A nanobody against a DUF2493 domain-containing protein

The surface that this nanobody covers on its target, a DUF2493 domain-containing protein from Hyphomicrobiales, spans one face of a helix, the neighbouring strands and loops near the C-terminus. It mixes nonpolar side chains with charged groups and accessible backbone. All structures and binding outcomes here are computed, and none has been tested by experiment.

Target sequence: MRVLVCGGREYANRKRLRSALSDMHKEAPISVVIAGGAPGADRLAEEWARHYGVPAIRMEANWTRYGKKAGPIRNQWMIDLCSPEVVVAFPGGFGTTDMIRRARSANIKVIEVDGWRS

Starting nanobody sequence: QVQLVESGGGLVQAGGSLRLSCAASGFTFSTEWMYWYRQAPGKEREWVAAISDSGGGTRYADSVKGRFTISRDNAKNTVYLQMNSLKPEDTAVYYCNVILLISSTRIRHYWGQGTQVTVSA

A model of the two together, with the target as the first chain:
């Protein structure tokens, strides 16, 4: 299962993120973790992948090339180039909201962990 | 308890059609995305198709686009896979799947027992 992880740059709940990814991995092995390379949730997801021997794709935004549009452009690249089967979203800001919207528009399930409206 | 029960598999000649069904129970079916996966002998389980809770959104693996159609009937708690123009490489056990978020923090996959599809040359 190809899993895209997103969440806030200040998301620090390692235990919660590890538990969620381990839940996913136990029932249907994660074949790759896809993340944007930002601090917070993205880095914690890469840490989980390294610990469990799961490949990770870091899709970094090109801020130099695209400026303020770099984040949304990178979010679309993750959908178009990595073909995630599910998005696991942790609490975050605009970048996370943008990722969730794009995933839903692409008919990809989004699981919002720690969200009050899951 | 969550249960998924697949049916409709069988032996069919290449170019033929089959329709798979998955009867679901133990959760609120109308609010959950449903998935079809398949696994050929000696290969990893692979995703085939997904359908949104309302049935308005669908996605397909490239290998089945234009040949397979996922659908659902929320009144019958059933998801379907119509498989047309079948090829020998479509031979696999087909699984119905749902992913549930429990207590806002725990993720659970549920799988059916699978139904065998065999496509002869």
């Amino acid at each position: 299962m190809r899993v895209l992880v997103c969440g806030g740059r200040e998301y620090a709940n390692r235990k919660r993120l590890r538990s969620a990814l381990s839940d996913m991995h136990k029932e249907a092995p994660i074949s790759v973790v896809i993340a944007g390379g930002a601090p917070g949730a993205d880095r914690l997801a890469e840490e989980w992948a390294r610990h469990y021997g799961v490949p990770a794709i870091r899709m970094e935004a090109n801020w130099t090339r695209y400026g303020k549009k770099a984040g949304p452009i990178r979010n679309q690249w993750m959908i178009d180039l990595c073909s995630p089967e599910v998005v696991v979203a942790f609490p975050g800001g605009f970048g996370t909201t943008d990722m969730i919207r794009r995933a839903r528009s692409a008919n990809i399930k989004v699981i919002e962990v720690d969200g009050w409206r899951s | 308890q969550v249960q998924l029960v697949e049916s409709g598999g069988g032996l069919v000649q290449a170019g033929g059609s089959l329709r798979l069904s998955c009867a679901a129970s133990g959760f609120t079916f109308s609010t959950e995305w449903m998935y079809w996966y398949r696994q050929a002998p000696g290969k990893e389980r692979e995703w085939v198709a997904a359908i949104s809770d309302s049935g308005g959104g669908t996605r397909y693996a490239d290998s089945v686009k234009g040949r397979f159609t996922i659908s659902r009937d929320n009144a019958k708690n059933t998801v379907y896979l119509q498989m047309n123009s079948l090829k020998p490489e479509d031979t696999a056990v087909y699984y119905c799947n749902v992913i549930l978020l429990i207590s806002s923090t725990r993720i659970r996959h549920y799988w059916g027992q699978g139904t065998q599809v065999t496509v002869s040359a």

Numbering is sequential along each chain and follows no antibody scheme. At the start, the nanobody's CDR1 and CDR2 meet the target loop around N107 to K109. CDR3 runs beside target I111 and D114 and along the helix from R16 to E27, while framework W47 rests on target E85. Every edit is in the nanobody, and each variant is made from and compared with the reference, the best design up to that point.

The CDR1 edit E32I makes the modelled interaction much weaker. E32 forms a salt bridge with target K109, which isoleucine cannot do, and the variant has no reliable pose. The charge pair probably helps to locate the nanobody, and the reference keeps it.

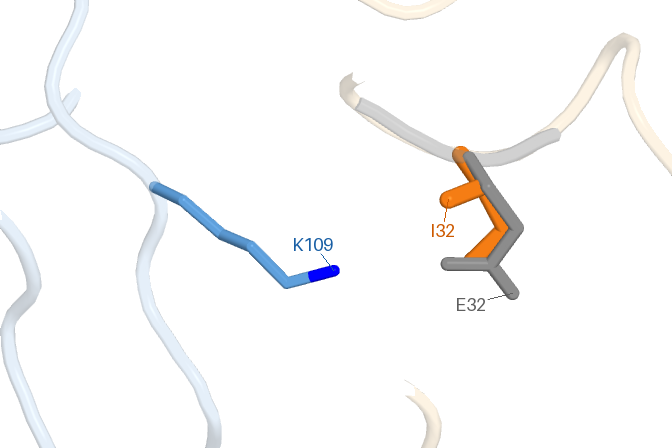
E32I laid onto the reference pose near target K109, with the old side chain gray, the new one orange and target residues blue. Here and below, any dashes link polar atoms that lie close in one sampled model; the discussion ignores those that don't recur across predictions.

R108H, in CDR3, is predicted to boost binding greatly. The arginine has no stable partner, whereas histidine lies against target D23 and E27 and hydrogen-bonds to E27. Nanobody H109 and W111 also gain hydrogen bonds to E27, and I107 reaches target V113 while losing its backbone bond to D23. A better seating of the loop around E27 may explain the gain. This variant becomes the reference.

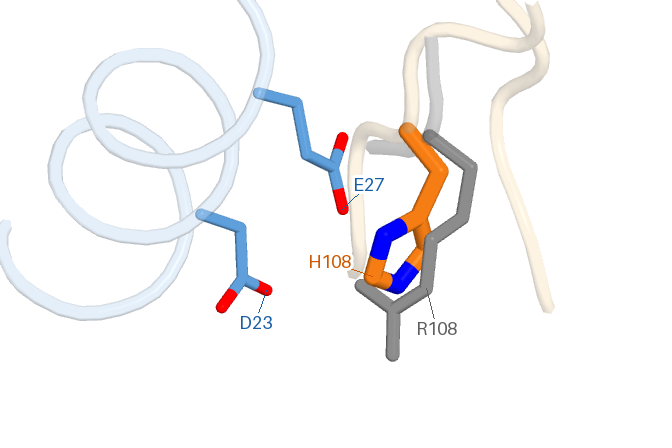
R108H beside target D23 and E27.

With T105S, also in CDR3, the modelled interaction gets much weaker, and the edit is dropped. Serine touches target R16 as threonine does, although nanobody I107 loses contact with target V113. So small a change in contacts does not readily explain so large an effect.

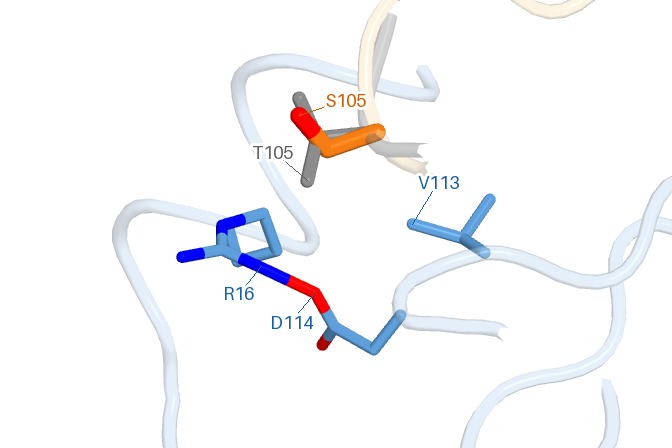
T105S with target R16, V113 and D114.

Together, H108R and H109A strengthen the modelled interaction. The restored arginine only grazes target E27, giving up the histidine's hydrogen bond and its contact with D23. Alanine stays against E27 but lacks H109's backbone bond to it and its contacts with target M1 and A28. Elsewhere, nanobody Y35 gains a hydrogen bond to the backbone of target E85, and T105 reaches V113. Position 109 may suit a compact side chain, though the edits are not separated here. Both enter the reference.

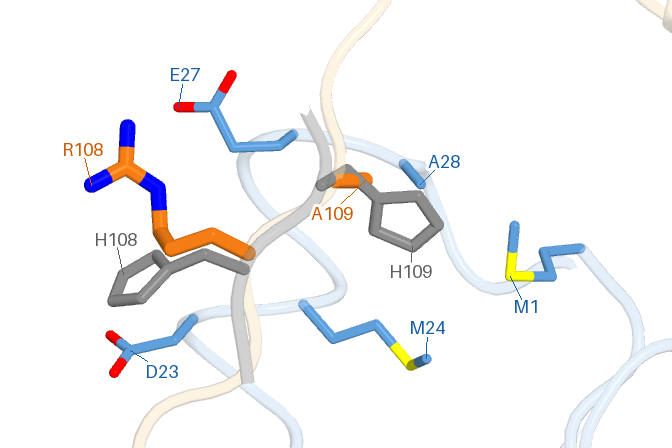
H108R and H109A among target M1, D23, M24, E27 and A28.

W33R, in CDR1, is predicted to diminish binding sharply. The tryptophan spreads across target N107, I108 and K109, and with arginine no dependable pose emerges. Losing a broad ring and placing a positive charge near a lysine could both contribute. W33 stays.

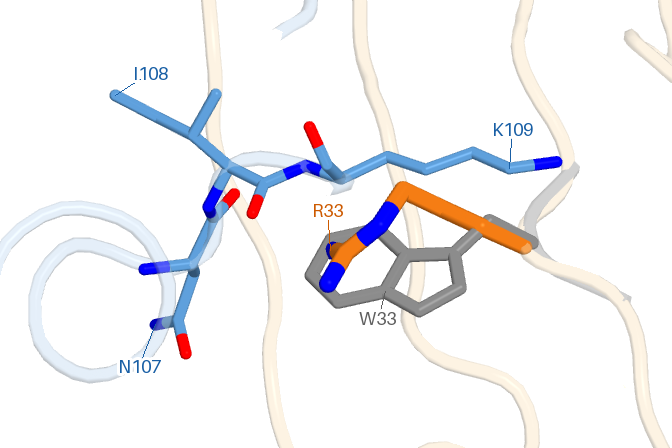
W33R laid onto the reference pose at target N107, I108 and K109.

T105A leaves the modelled interaction about the same and is not adopted. In the current reference, threonine touches target R16, V113 and D114, while alanine keeps only R16. The threonine's hydroxyl and extra methyl appear dispensable, which makes the serine result harder to explain.

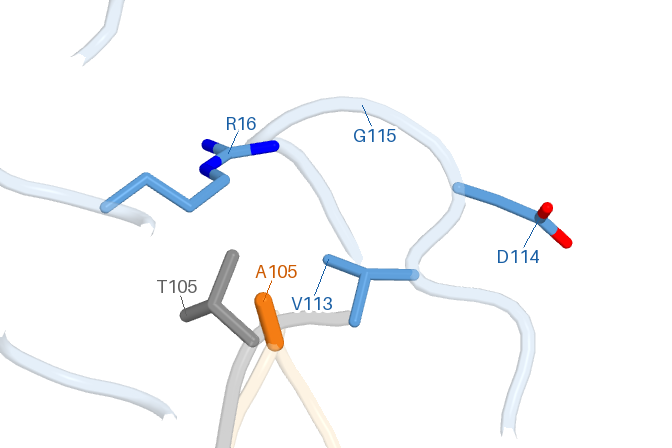
T105A with target R16, V113, D114 and G115.

At the same position, T105F is predicted to boost binding. Phenylalanine gives up target V113 and D114 and lies along the helix against R16 and S19. A flat ring plausibly suits the arginine's long chain and planar charged group. F105 is carried forward.

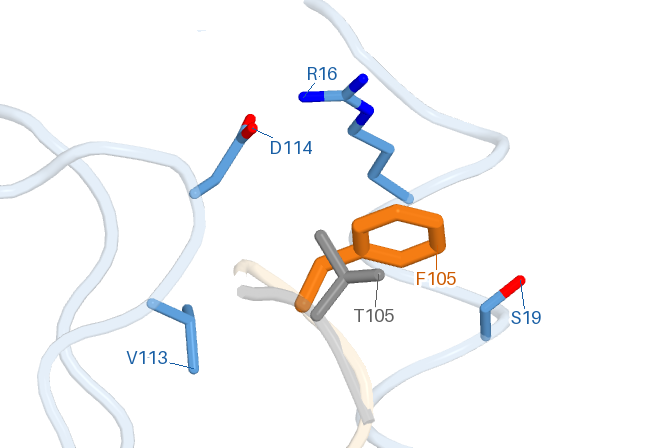
T105F amid target R16, S19, V113 and D114.

The modelled interaction gets far weaker with the CDR2 edit R59Q. Glutamine preserves the hydrogen bond to the backbone of target A106 but loses the arginine's contacts with N107 and I108. That bond alone evidently does not make glutamine an adequate substitute, and R59 remains.

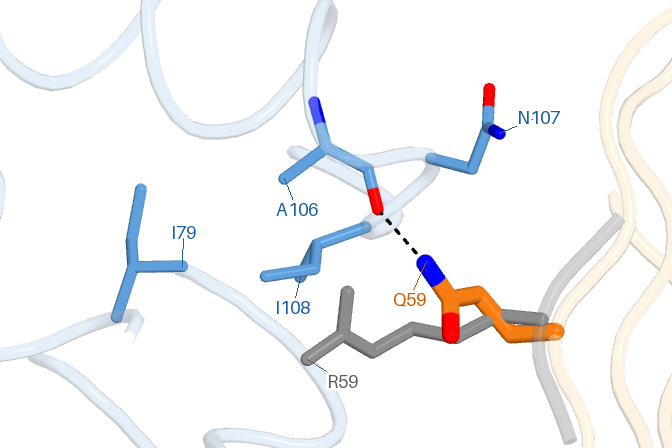
R59Q near target I79, A106, N107 and I108.

L101V, in CDR3, is predicted to diminish binding and is set aside. Leucine sits against target I111, whereas the shorter valine only brushes I111 and E112. New contacts from nanobody F105, R106 and I107 do not make up the difference, suggesting that this position needs enough length to reach the strand.

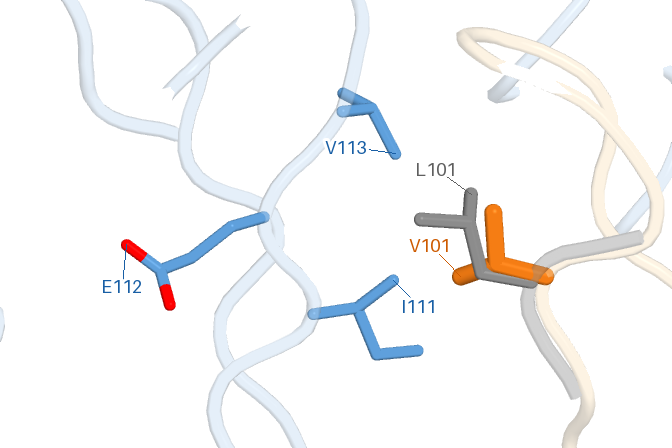
L101V beside target I111, E112 and V113.

Under F105L, the modelled interaction gets weaker. Leucine still meets target R16 but no longer S19. Nonpolar bulk alone seems a poorer match for this spot than a flat ring, so the reference keeps phenylalanine.

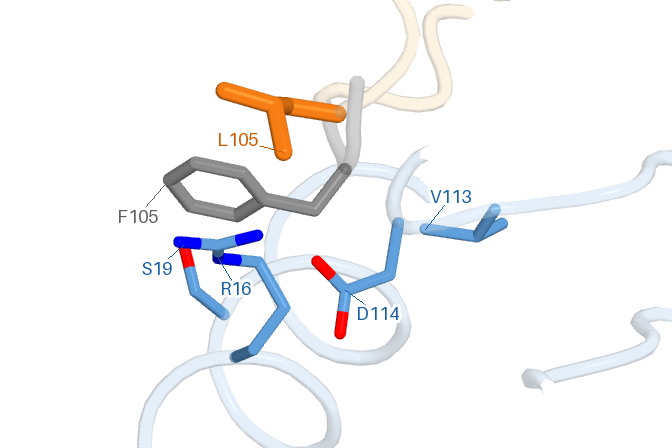
F105L with target R16, S19, V113 and D114.

The CDR2 edit G57N is predicted to diminish binding substantially. Asparagine makes fuller contact with target N107 than glycine does, but nanobody Y35 loses its hydrogen bond to the backbone of target E85. The added side chain may nudge the nanobody out of place, or the loop may need glycine's backbone freedom. G57 is retained.

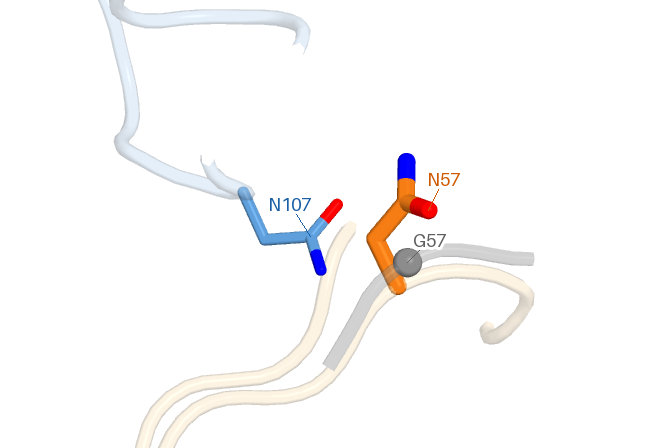
G57N next to target N107.

R106K, in CDR3, makes no appreciable difference to predicted binding, and the reference stands. Lysine keeps the salt bridge with target D23, though not the arginine's additional packing against it. The positive charge appears to matter more than the group that carries it.

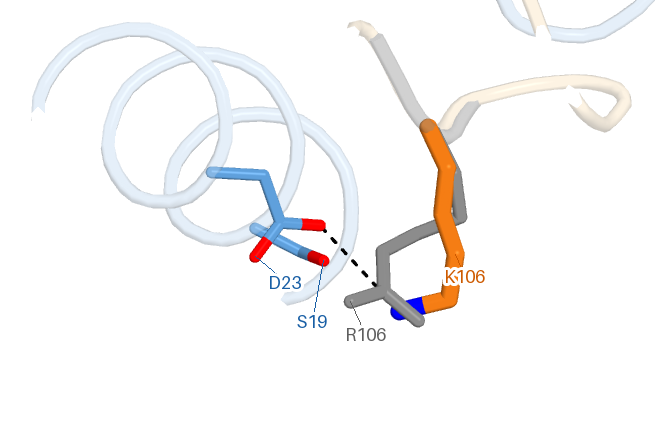
R106K with target S19 and D23.

F105W likewise leaves the modelled interaction essentially unchanged and is not taken up. Tryptophan rests on target R16 without touching S19. Since leucine also lacks S19 yet fares worse, an aromatic face against R16 is a likelier asset than the S19 contact.

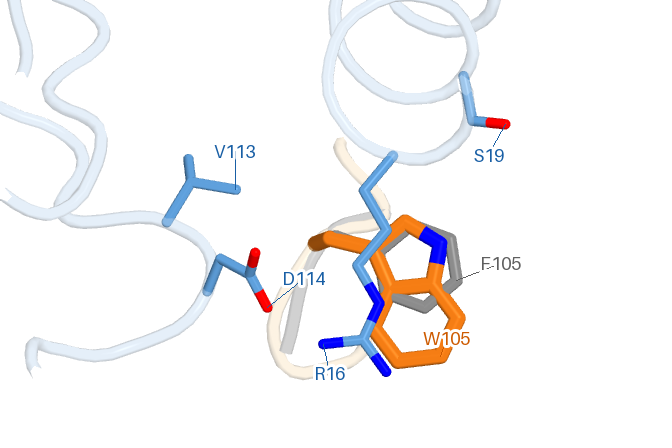
F105W among target R16, S19, V113 and D114.

Combining R59G with R108F keeps predicted binding roughly level, so neither is adopted. Glycine loses the arginine's hold on target A106, N107 and I108, while phenylalanine settles against target D23 in place of a glancing contact with E27. Nanobody Y35 loses its bond to target E85, and I107 its contact with V113. The ring may offset a loss at position 59, or glycine may be tolerated where glutamine is not; the pair cannot distinguish these.

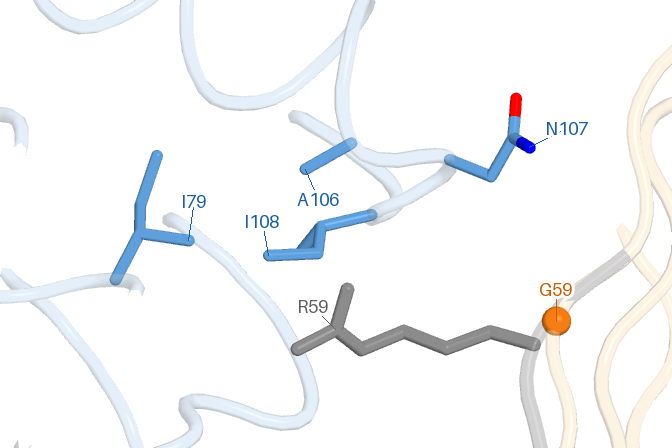
R59G, one edit of the pair, near target I79, A106, N107 and I108.

When W33R is made in the reference that now carries F105, the modelled interaction again gets much weaker. The tryptophan's cover of target N107, I108 and K109 gives way to an uncertain pose. The improved CDR3 apparently cannot replace this anchor, and W33 is kept.

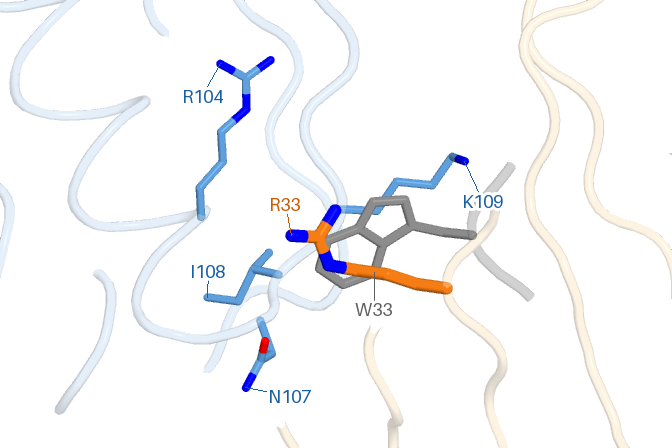
W33R near target R104, N107, I108 and K109.

L101R has little effect on predicted binding, and leucine stays. Arginine maintains the contact with target I111, extends to V113 and hydrogen-bonds to the backbone of E112. Its long chain probably supplies the reach that valine lacks, while the cost of shedding water from its charge may cancel the new contacts.

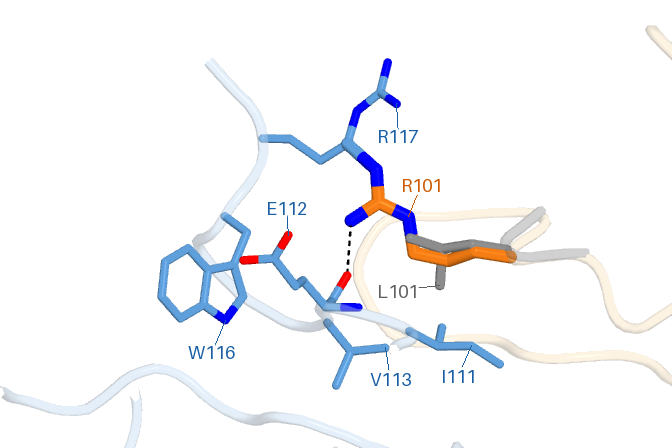
L101R with target I111, E112, V113, W116 and R117.

The modelled interaction gets stronger with A109P. Alanine only skims target E27 and A28, whereas proline nestles against both and against M24. Its compact nonpolar ring seems to fit the end of the helix, and it may also stiffen CDR3 in a useful shape. This variant becomes the reference.

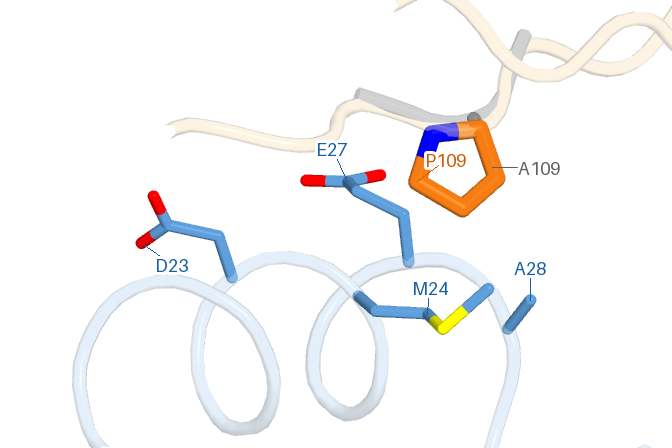
A109P beside target D23, M24, E27 and A28.

P109H, which restores the starting residue, is predicted to diminish binding markedly and is dropped. Histidine touches target E27 and A28 but misses M24. Nanobody R106 and I107 gain contacts on the helix, yet Y35 and Y37 lose hydrogen bonds to target E85, and T58 loses one to N107. These distant losses suggest that position 109 influences how the whole nanobody sits.

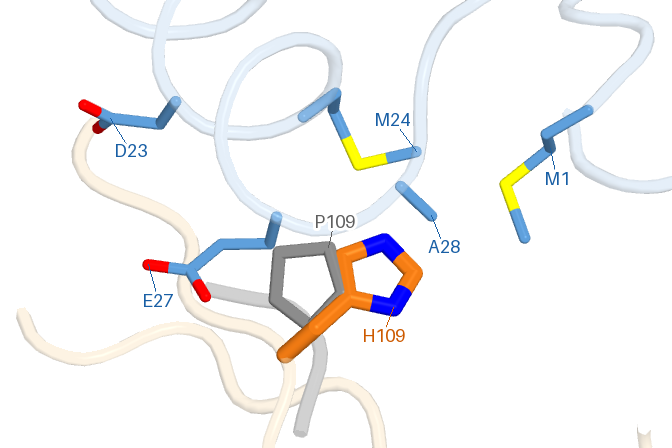
P109H among target M1, D23, M24, E27 and A28.

The best design overall is the reference established by A109P. It differs from the start only by T105F and H109P, since position 108 has returned to arginine. Its modelled interaction is much stronger than that of the starting nanobody, and its interface is predicted with confidence.

Final nanobody sequence: QVQLVESGGGLVQAGGSLRLSCAASGFTFSTEWMYWYRQAPGKEREWVAAISDSGGGTRYADSVKGRFTISRDNAKNTVYLQMNSLKPEDTAVYYCNVILLISSFRIRPYWGQGTQVTVSA

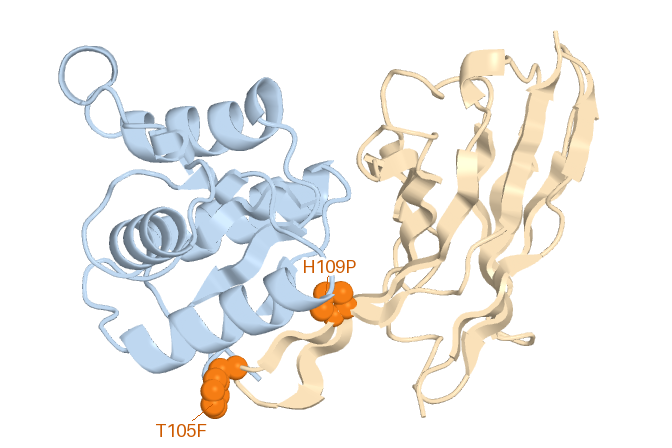
The whole final complex, with the target pale blue, the nanobody pale orange and side chains that differ from the start as orange spheres.

At the target's N107 to K109 loop, the predictions favor an acidic residue at nanobody position 32 to pair with K109 and a broad tryptophan at 33. Glycine at 57 and arginine at 59 are the safer choices, though the need for that arginine is unsettled. The hydrogen bonds from nanobody Y35 and Y37 to target E85 accompany the best design, but these positions are untested.

Along the target's helix and adjacent strand, the predictions favor a long side chain at nanobody position 101 to reach I111, an aromatic ring at 105 against R16, a positive charge at 106 opposite D23, and proline at 109 against M24, E27 and A28. Nanobody I107, also untested, fills the nonpolar patch between helix and strands, while the preference at 108 appears to depend on its neighbours. The choices to avoid are isoleucine at 32, arginine at 33, asparagine at 57, glutamine at 59, valine at 101, serine or leucine at 105, and histidine at 109.